The target is a bacterial HTH luxR-type domain-containing protein: MARPPGRWPGMDHQLSPREAEVVAFITQGLSNQDITERAYLSMNTVKTYIRSAYLKMGVTTRSQAVRWGMQHGMDDPRQSQ

The starting binder is an antibody Fv with heavy and light chains: VH: QVQLVQSGAEVKKPGSSVKVSCKASGGTFSRLSFSWVRQAPGQGLEWMGWIITLFGRTNYAQKFQGRVIITADESSNTAYMELNSLKSEDTAVYYCAKARQDGGGFFAPLLFDALDIWGQGTMVTVSS VL: DIVLTQTPLSLPVSLGDQASISCRSSQSVVKSSRFNSLHWYLQKPGQSPKLLIYKISNRASGVPDRFSGSGSGTDFTLKISRVEAEDLGVYFCSQDTIRLIITFGAGTKLELK

Predicted complex (target, then binder):
Amino acid sequence: MARPPGRWPGMDHQLSPREAEVVAFITQGLSNQDITERAYLSMNTVKTYIRSAYLKMGVTTRSQAVRWGMQHGMDDPRQSQ
Amino acid sequence: QVQLVQSGAEVKKPGSSVKVSCKASGGTFSRLSFSWVRQAPGQGLEWMGWIITLFGRTNYAQKFQGRVIITADESSNTAYMELNSLKSEDTAVYYCAKARQDGGGFFAPLLFDALDIWGQGTMVTVSS
Amino acid sequence: DIVLTQTPLSLPVSLGDQASISCRSSQSVVKSSRFNSLHWYLQKPGQSPKLLIYKISNRASGVPDRFSGSGSGTDFTLKISRVEAEDLGVYFCSQDTIRLIITFGAGTKLELK
Repeated sequence: MARPPGRWPGMDHQLSPREAEVVAFITQGLSNQDITERAYLSMNTVKTYIRSAYLKMGVTTRSQAVRWGMQHGMDDPRQSQ
Repeated sequence: QVQLVQSGAEVKKPGSSVKVSCKASGGTFSRLSFSWVRQAPGQGLEWMGWIITLFGRTNYAQKFQGRVIITADESSNTAYMELNSLKSEDTAVYYCAKARQDGGGFFAPLLFDALDIWGQGTMVTVSS
Repeated sequence: DIVLTQTPLSLPVSLGDQASISCRSSQSVVKSSRFNSLHWYLQKPGQSPKLLIYKISNRASGVPDRFSGSGSGTDFTLKISRVEAEDLGVYFCSQDTIRLIITFGAGTKLELK
């Protein structure tokens, strides 16, 4: 992110703005390849953000990460329905 | 409801620059994302670039890379498009348009797709 | 960049006719239900473009149900079940893929015979 906001979802779990963005894309069903294309990041960078974010979130699987993201403001299902 | 009002028509000489403004009302400006699209007389639509205001993130069509600068000013609720080194083929109507957002979470500005609200257009004539 | 090819470029009709406009993409523009990146706009004479259909088949607010969009993969269609005078103008398809690089078709002019 070129100009991050002052607060973002996952900040209280020490997610960086870029880590939170990647988790938001995971929550919305994007694959790692999709994230590289949407965010203009290398695959290695995406994997590094995912590894770091999962550690901070206390999850180990993508299914857990999706559920975590839904619970922590990464997507608003009321708006998506 | 969001409304977009653009600056008035301009007549420019080749080699000069133009900066078109797009003032937004309604909604929360920092959460809007904008595209600039132009249309030469009798021609189709041509995307120039977008800005995600919340993050200050921009992307430009390859054709305009190096000549176009898209900015947003939260203090005035105004997006801008500046096109440098003008040529006669840059004669067109320039539109700002806001992106539709899928979902409502904090990161919704990153999930934009279609252009749902358009400004009235700004005619830029490059005489030569 | 993804090229969108619209056919026909001009579509003469009588009021009350059914009309059908095709848009074909050089690559698939369908990723998922959230990234179905094919949209339709109508530009009436002297006006800005207006969003008509987003994500292949969803009508924008205020768009009458005589407009429908369909398609998959690379082939997409906009249909008007009964053309009215207010429907005349130029129809553009557009795509914005996962990379958010936006392109438009050349347009289809819907006009009276």

The site spans the target's helices from P17 to R38 and the loops on either side. Heavy CDR-H3 lies across A20, E21, A24 and F25, CDR-H2 reaches the N-terminal loop, and light CDR-L3 meets D34, E37 and R38. Binder residues are marked heavy or light, and unmarked residues are the target's. Numbering runs sequentially along each chain, without an antibody scheme.

All structures and binding outcomes here are computed, and none was measured at the bench. Each candidate is built on and compared with the reference, the best design so far.

What happens with L to Y at heavy position 54 and F to P at light position 35?

Prediction: The candidate ranks lower. Light F35 rests against L30, a contact proline does not keep, and heavy Y54 finds no lasting partner. The binder also shifts, drawing heavy F55 and heavy F106 away from P5.

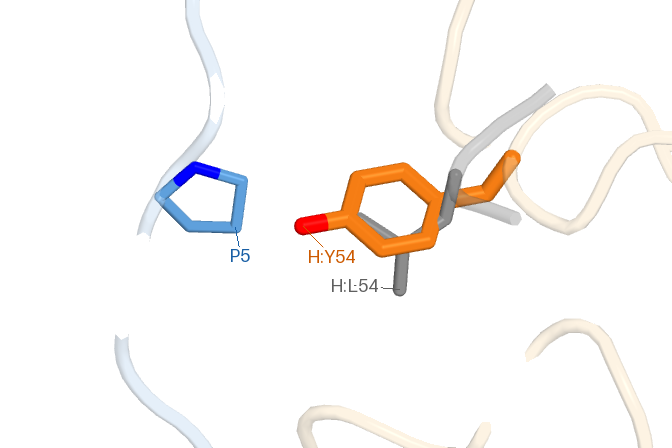
L to Y at heavy position 54 beside P5, with the old side chain gray, the new one orange and target residues blue. In every panel, a dashed line is a polar contact in that particular model; the text counts only contacts that most of the models share.

How about L to T at heavy position 111 with R to G at light position 34?

Prediction: The pair is expected to hurt badly. In the reference, heavy L111 lies against F25 and Q28, while light R34 touches Q28 and forms a salt bridge with D75. The candidate cannot be placed reliably, so blaming lost hydrophobic surface and charge is only an inference.

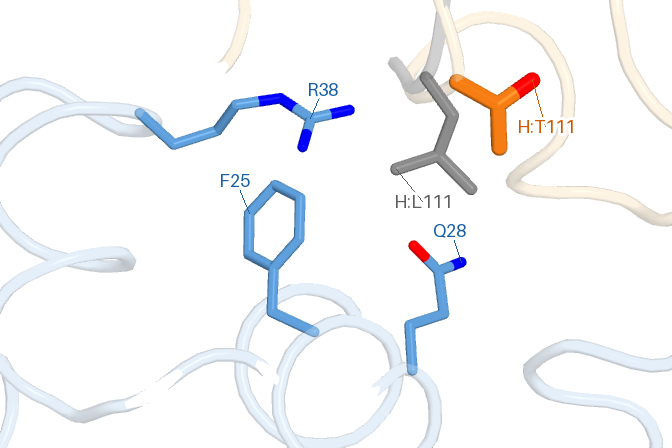
L to T at heavy position 111, with target F25, Q28 and R38.

What follows from G to N at heavy position 104, F to W at heavy position 106 and I to R at light position 98?

Prediction: This is a much poorer predicted binder. Heavy G104 only grazes the target, but heavy F106 nestles among P5, W8 and P9, and light I98 against L30, D34, E37 and R38. No dependable pose emerges, though a larger ring or a positive charge beside R38 could plausibly fit poorly.

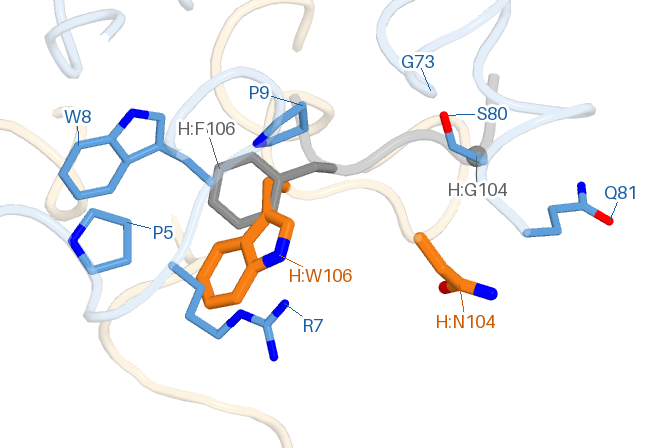
F to W at heavy position 106 and G to N at heavy position 104, near target P5, W8, P9 and S80.

Suppose the heavy chain takes F to L at position 55, G to Q at position 103 and F to L at position 112?

Prediction: It is predicted to bind far worse. Heavy F55 had covered M1 and P5, heavy F112 had a backbone hydrogen bond to R38, and heavy G103 skimmed the target's tail. Without a trustworthy new pose, the cause stays open.

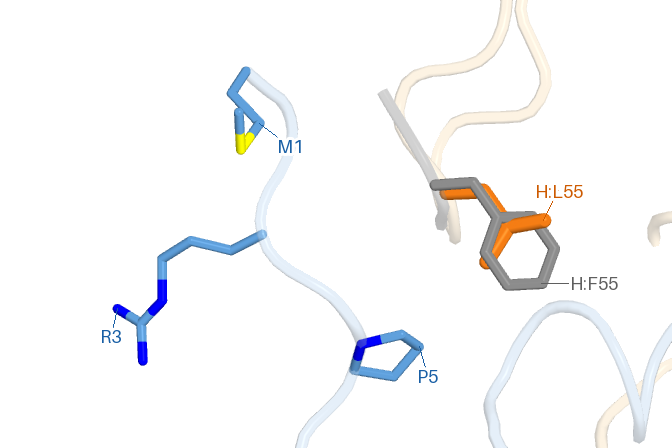
F to L at heavy position 55, with target M1, R3 and P5.

What if P to T at heavy position 109 joins L to T at heavy position 111 and R to G at light position 34?

Prediction: The set ranks lower. Heavy T111 gives up F25 and Q28, light G34 loses the salt bridge, and the binder moves, taking heavy F107 off P9. Heavy position 109 has no stable contact either way, yet the penalty is milder than for the other two replacements alone, perhaps because removing proline lets the loop adjust.

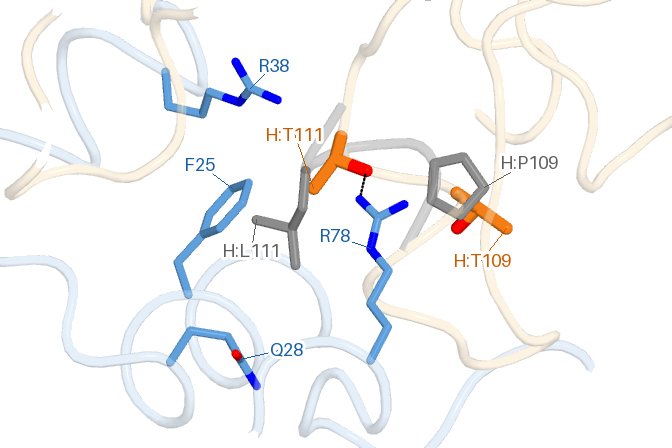
L to T at heavy position 111 and P to T at heavy position 109, with target F25, Q28 and R38.

How does the light chain fare with D to I at position 96 and L to Q at position 100?

Prediction: These CDR-L3 replacements are expected to help, and both enter the reference. Light Q100 leans on R38 as leucine did, and light position 96 makes no lasting target contact before or after. The contacts do not explain the gain.

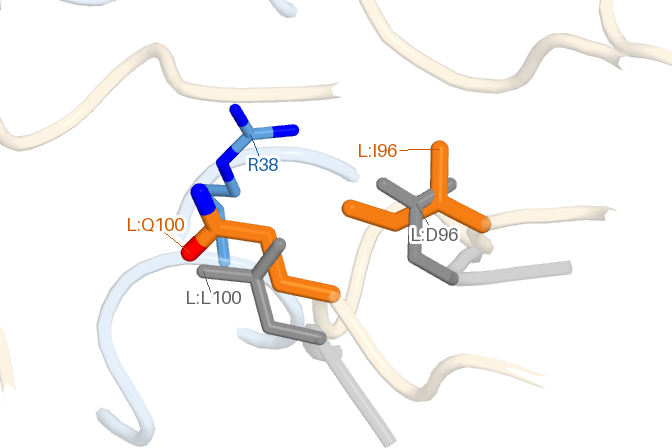
L to Q at light position 100 and D to I at light position 96, with target R38.

What comes of F to S at heavy position 107 and F to I at light position 35?

Prediction: The candidate ranks far lower. Heavy F107 occupies a largely nonpolar patch formed by P9, A20, E21, A24 and M74, and light F35 covers Q28 and L30. Small, polar serine probably cannot fill that patch, although the new pose is uncertain and both rings go at once.

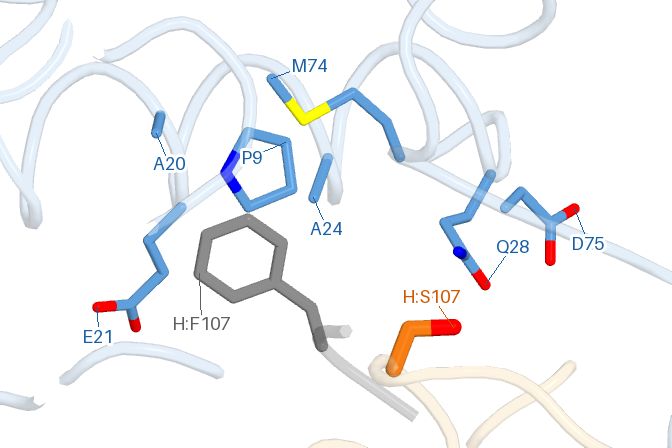
F to S at heavy position 107, overlaid on the reference pose among target P9, A20, E21, A24 and M74.

And in the heavy chain, A to V at position 99, G to S at position 104 and L to R at position 110?

Prediction: Together they are predicted to impair binding severely. Heavy A99 hardly meets the target, but heavy G104 pairs its backbone with D76 and Q79, and heavy L110 sits on E21 and F25. Arginine may be unwelcome so near R38, but there is no reliable pose to check.

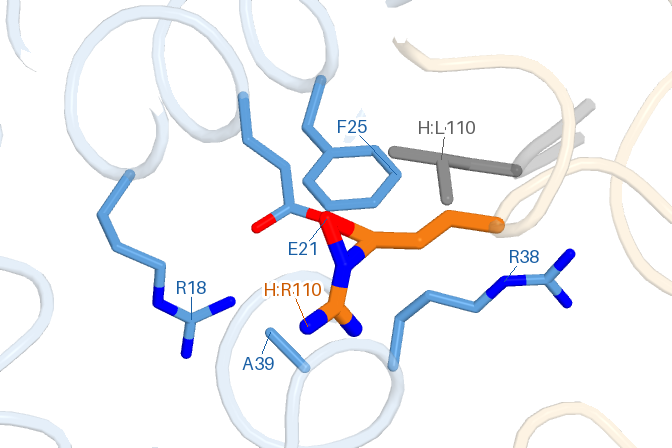
L to R at heavy position 110, with target E21, F25 and R38.

What about the heavy replacements L to Y at position 54, G to D at position 104 and F to L at position 106?

Prediction: The result is a far poorer predicted binder. Heavy Y54 gains packing on P5 and a hydrogen bond to the R7 backbone. However, heavy D104 loses the backbone bonds to D76 and Q79, and heavy L106 keeps W8 without P5 or P9. Those losses appear to outweigh the gains.

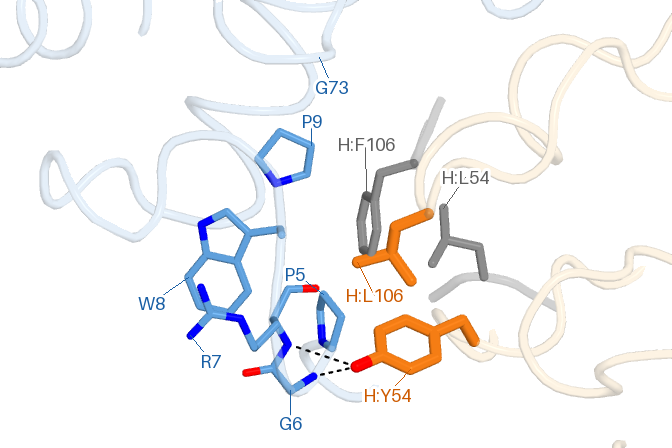
F to L at heavy position 106 and L to Y at heavy position 54, with target P5, R7, W8 and P9.

Where do G to I at heavy position 103 and L to F at heavy position 111 lead?

Prediction: The candidate is predicted to bind better and becomes the reference. Heavy I103 trades glycine's backbone bonds with Q79 and S80 for packing against Q28 and D75. Heavy F111 keeps F25 and Q28 and adds A24. Larger hydrophobic side chains seem to cover this helix more fully, though neither earns the credit alone.

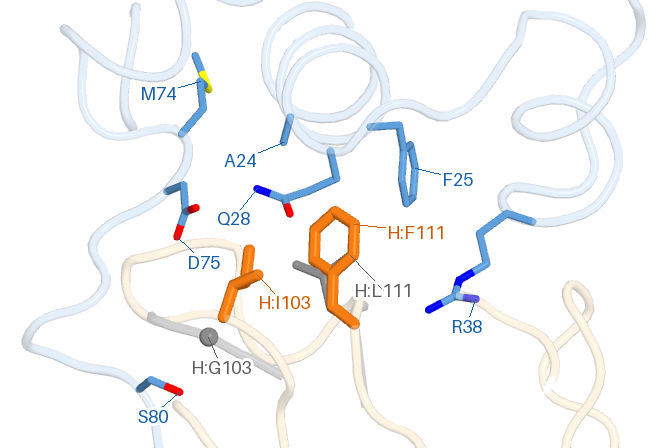
G to I at heavy position 103 and L to F at heavy position 111, with target A24, F25, Q28 and D75.

What is the effect of G to N at heavy position 104, L to Q at heavy position 110 and F to T at light position 35?

Prediction: They are expected to hurt greatly. Heavy N104 retains the backbone bond to D76. Heavy Q110 hydrogen-bonds to E21 but leaves F25, while light T35 lets go of L30. The new polar bond seems poor compensation for uncovering nonpolar surface.

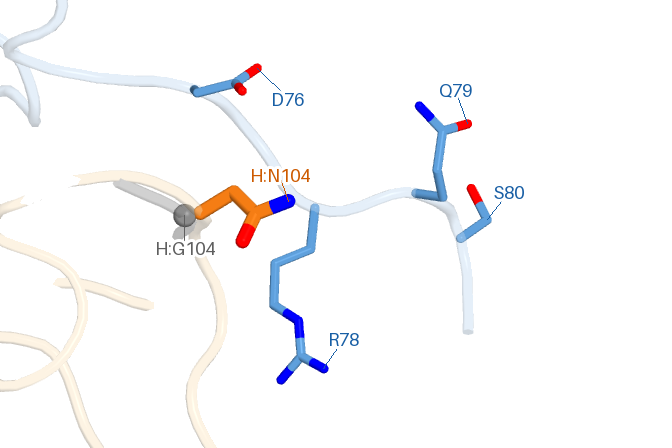
G to N at heavy position 104, with target D76, R78, Q79 and S80.

How do R to S at heavy position 100 and G to R at heavy position 105 compare with the reference?

Prediction: This pair ranks lower. Heavy position 100 stays peripheral, while heavy R105 gains a salt bridge to D75 and contact with P77. The binder shifts, however, and heavy I103 loses its packing and heavy G104 its bond to D76, which may cost more than the bridge returns.

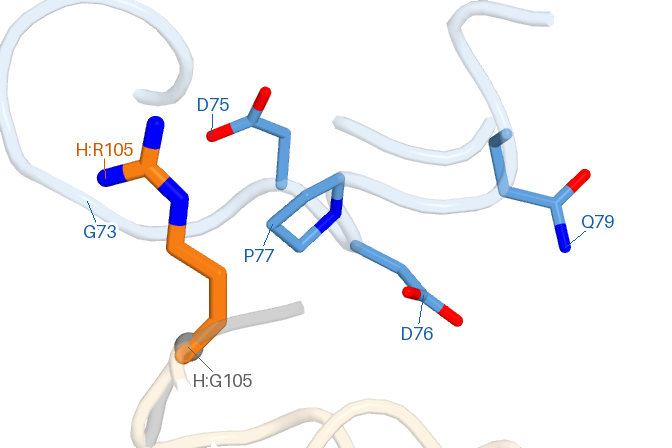
G to R at heavy position 105, with target D75, D76 and P77.

What if the heavy chain carries G to N at position 56, Q to S at position 101 and D to H at position 116?

Prediction: The set is predicted to improve binding and joins the reference. Heavy N56 just brushes A2, heavy S101 drops a backbone bond to Q81, and heavy H116 has no steady partner. Elsewhere, heavy F55 gains P17 and heavy I103 loses D75. These changes offer no clear explanation.

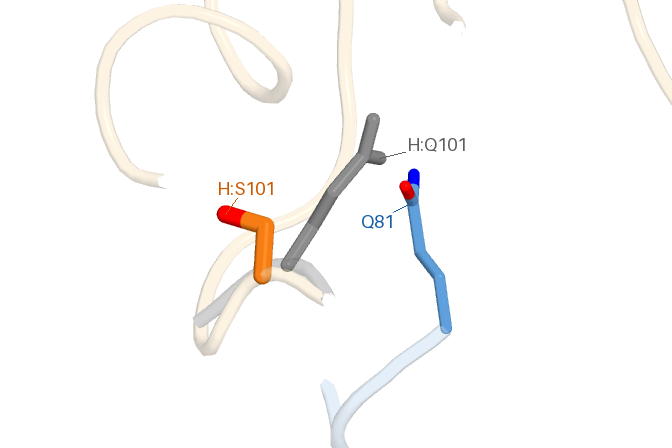
Q to S at heavy position 101, with target Q81.

What do N to W at heavy position 59, I to E at heavy position 103 and I to K at light position 98 bring?

Prediction: The candidate is predicted to bind much worse. Heavy W59 swaps a hydrogen bond to Y40 for packing, and heavy E103 leaves Q28. Light K98 forms a salt bridge with D34 but surrenders isoleucine's broad packing and backbone bond to R38. Charge pairing apparently cannot make up for the lost fit.

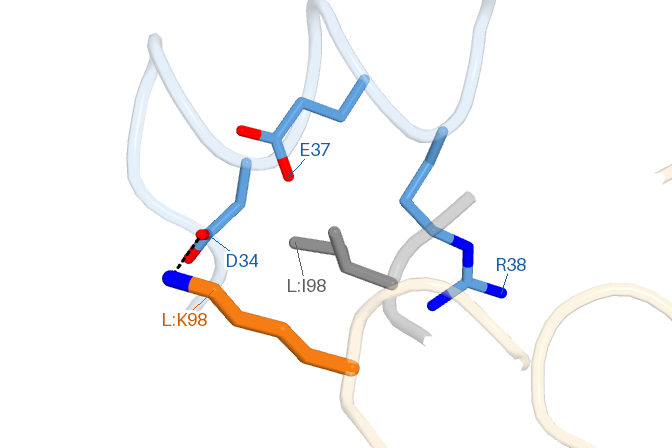
I to K at light position 98, with target D34, E37 and R38.

How about F to L at heavy position 55, F to L at heavy position 111 and I to G at light position 98?

Prediction: This combination ranks far lower. Heavy L55 loses P17, and heavy L111 loses A24 while reaching L30 and R38. Light G98 keeps the backbone bond to R38 but has no side chain to pack. Since earlier references carried heavy L111, the other two replacements are plausible contributors to so large a drop.

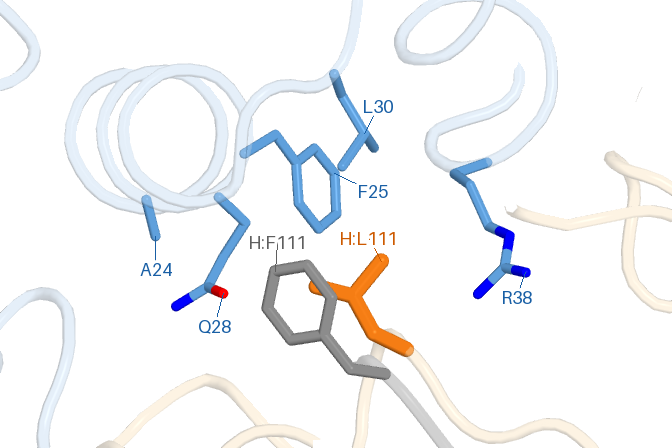
F to L at heavy position 111, with target A24, F25, Q28, L30 and R38.

The best design overall has a confidently modelled interface and is predicted to bind far better than the start: VH: QVQLVQSGAEVKKPGSSVKVSCKASGGTFSRLSFSWVRQAPGQGLEWMGWIITLFNRTNYAQKFQGRVIITADESSNTAYMELNSLKSEDTAVYYCAKARSDIGGFFAPLFFDALHIWGQGTMVTVSS VL: DIVLTQTPLSLPVSLGDQASISCRSSQSVVKSSRFNSLHWYLQKPGQSPKLLIYKISNRASGVPDRFSGSGSGTDFTLKISRVEAEDLGVYFCSQITIRQIITFGAGTKLELK

It carries light I96 and light Q100, along with heavy N56, heavy S101, heavy I103, heavy F111 and heavy H116.

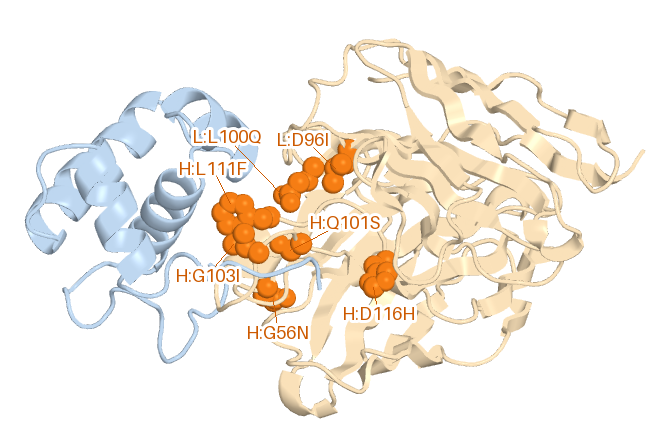
The final complex, with the target pale blue, the binder pale orange and side chains that differ from the start as orange spheres.

The predictions favor a hydrophobic CDR-H3 at the center of this interface. That means phenylalanine at heavy position 106 for P5, W8 and P9, and at heavy position 107 for the patch around A20 and M74. Leucine at heavy position 110, phenylalanine at heavy position 111 and isoleucine at heavy position 103 cover the helix from E21 to Q28, while heavy G104 offers its backbone to D76.

Around that center, they favor aromatic rings at heavy position 55 and light position 35, and isoleucine at light position 98, even among charged neighbors. Polar contacts complete the modelled site: heavy R57 with E21, heavy N59 and light R99 with Y40, and light R34 with Q28. Because replacements came in groups, these individual preferences are inferred. The pattern argues against making the packing residues small or polar, and against gaining a salt bridge at the expense of close packing.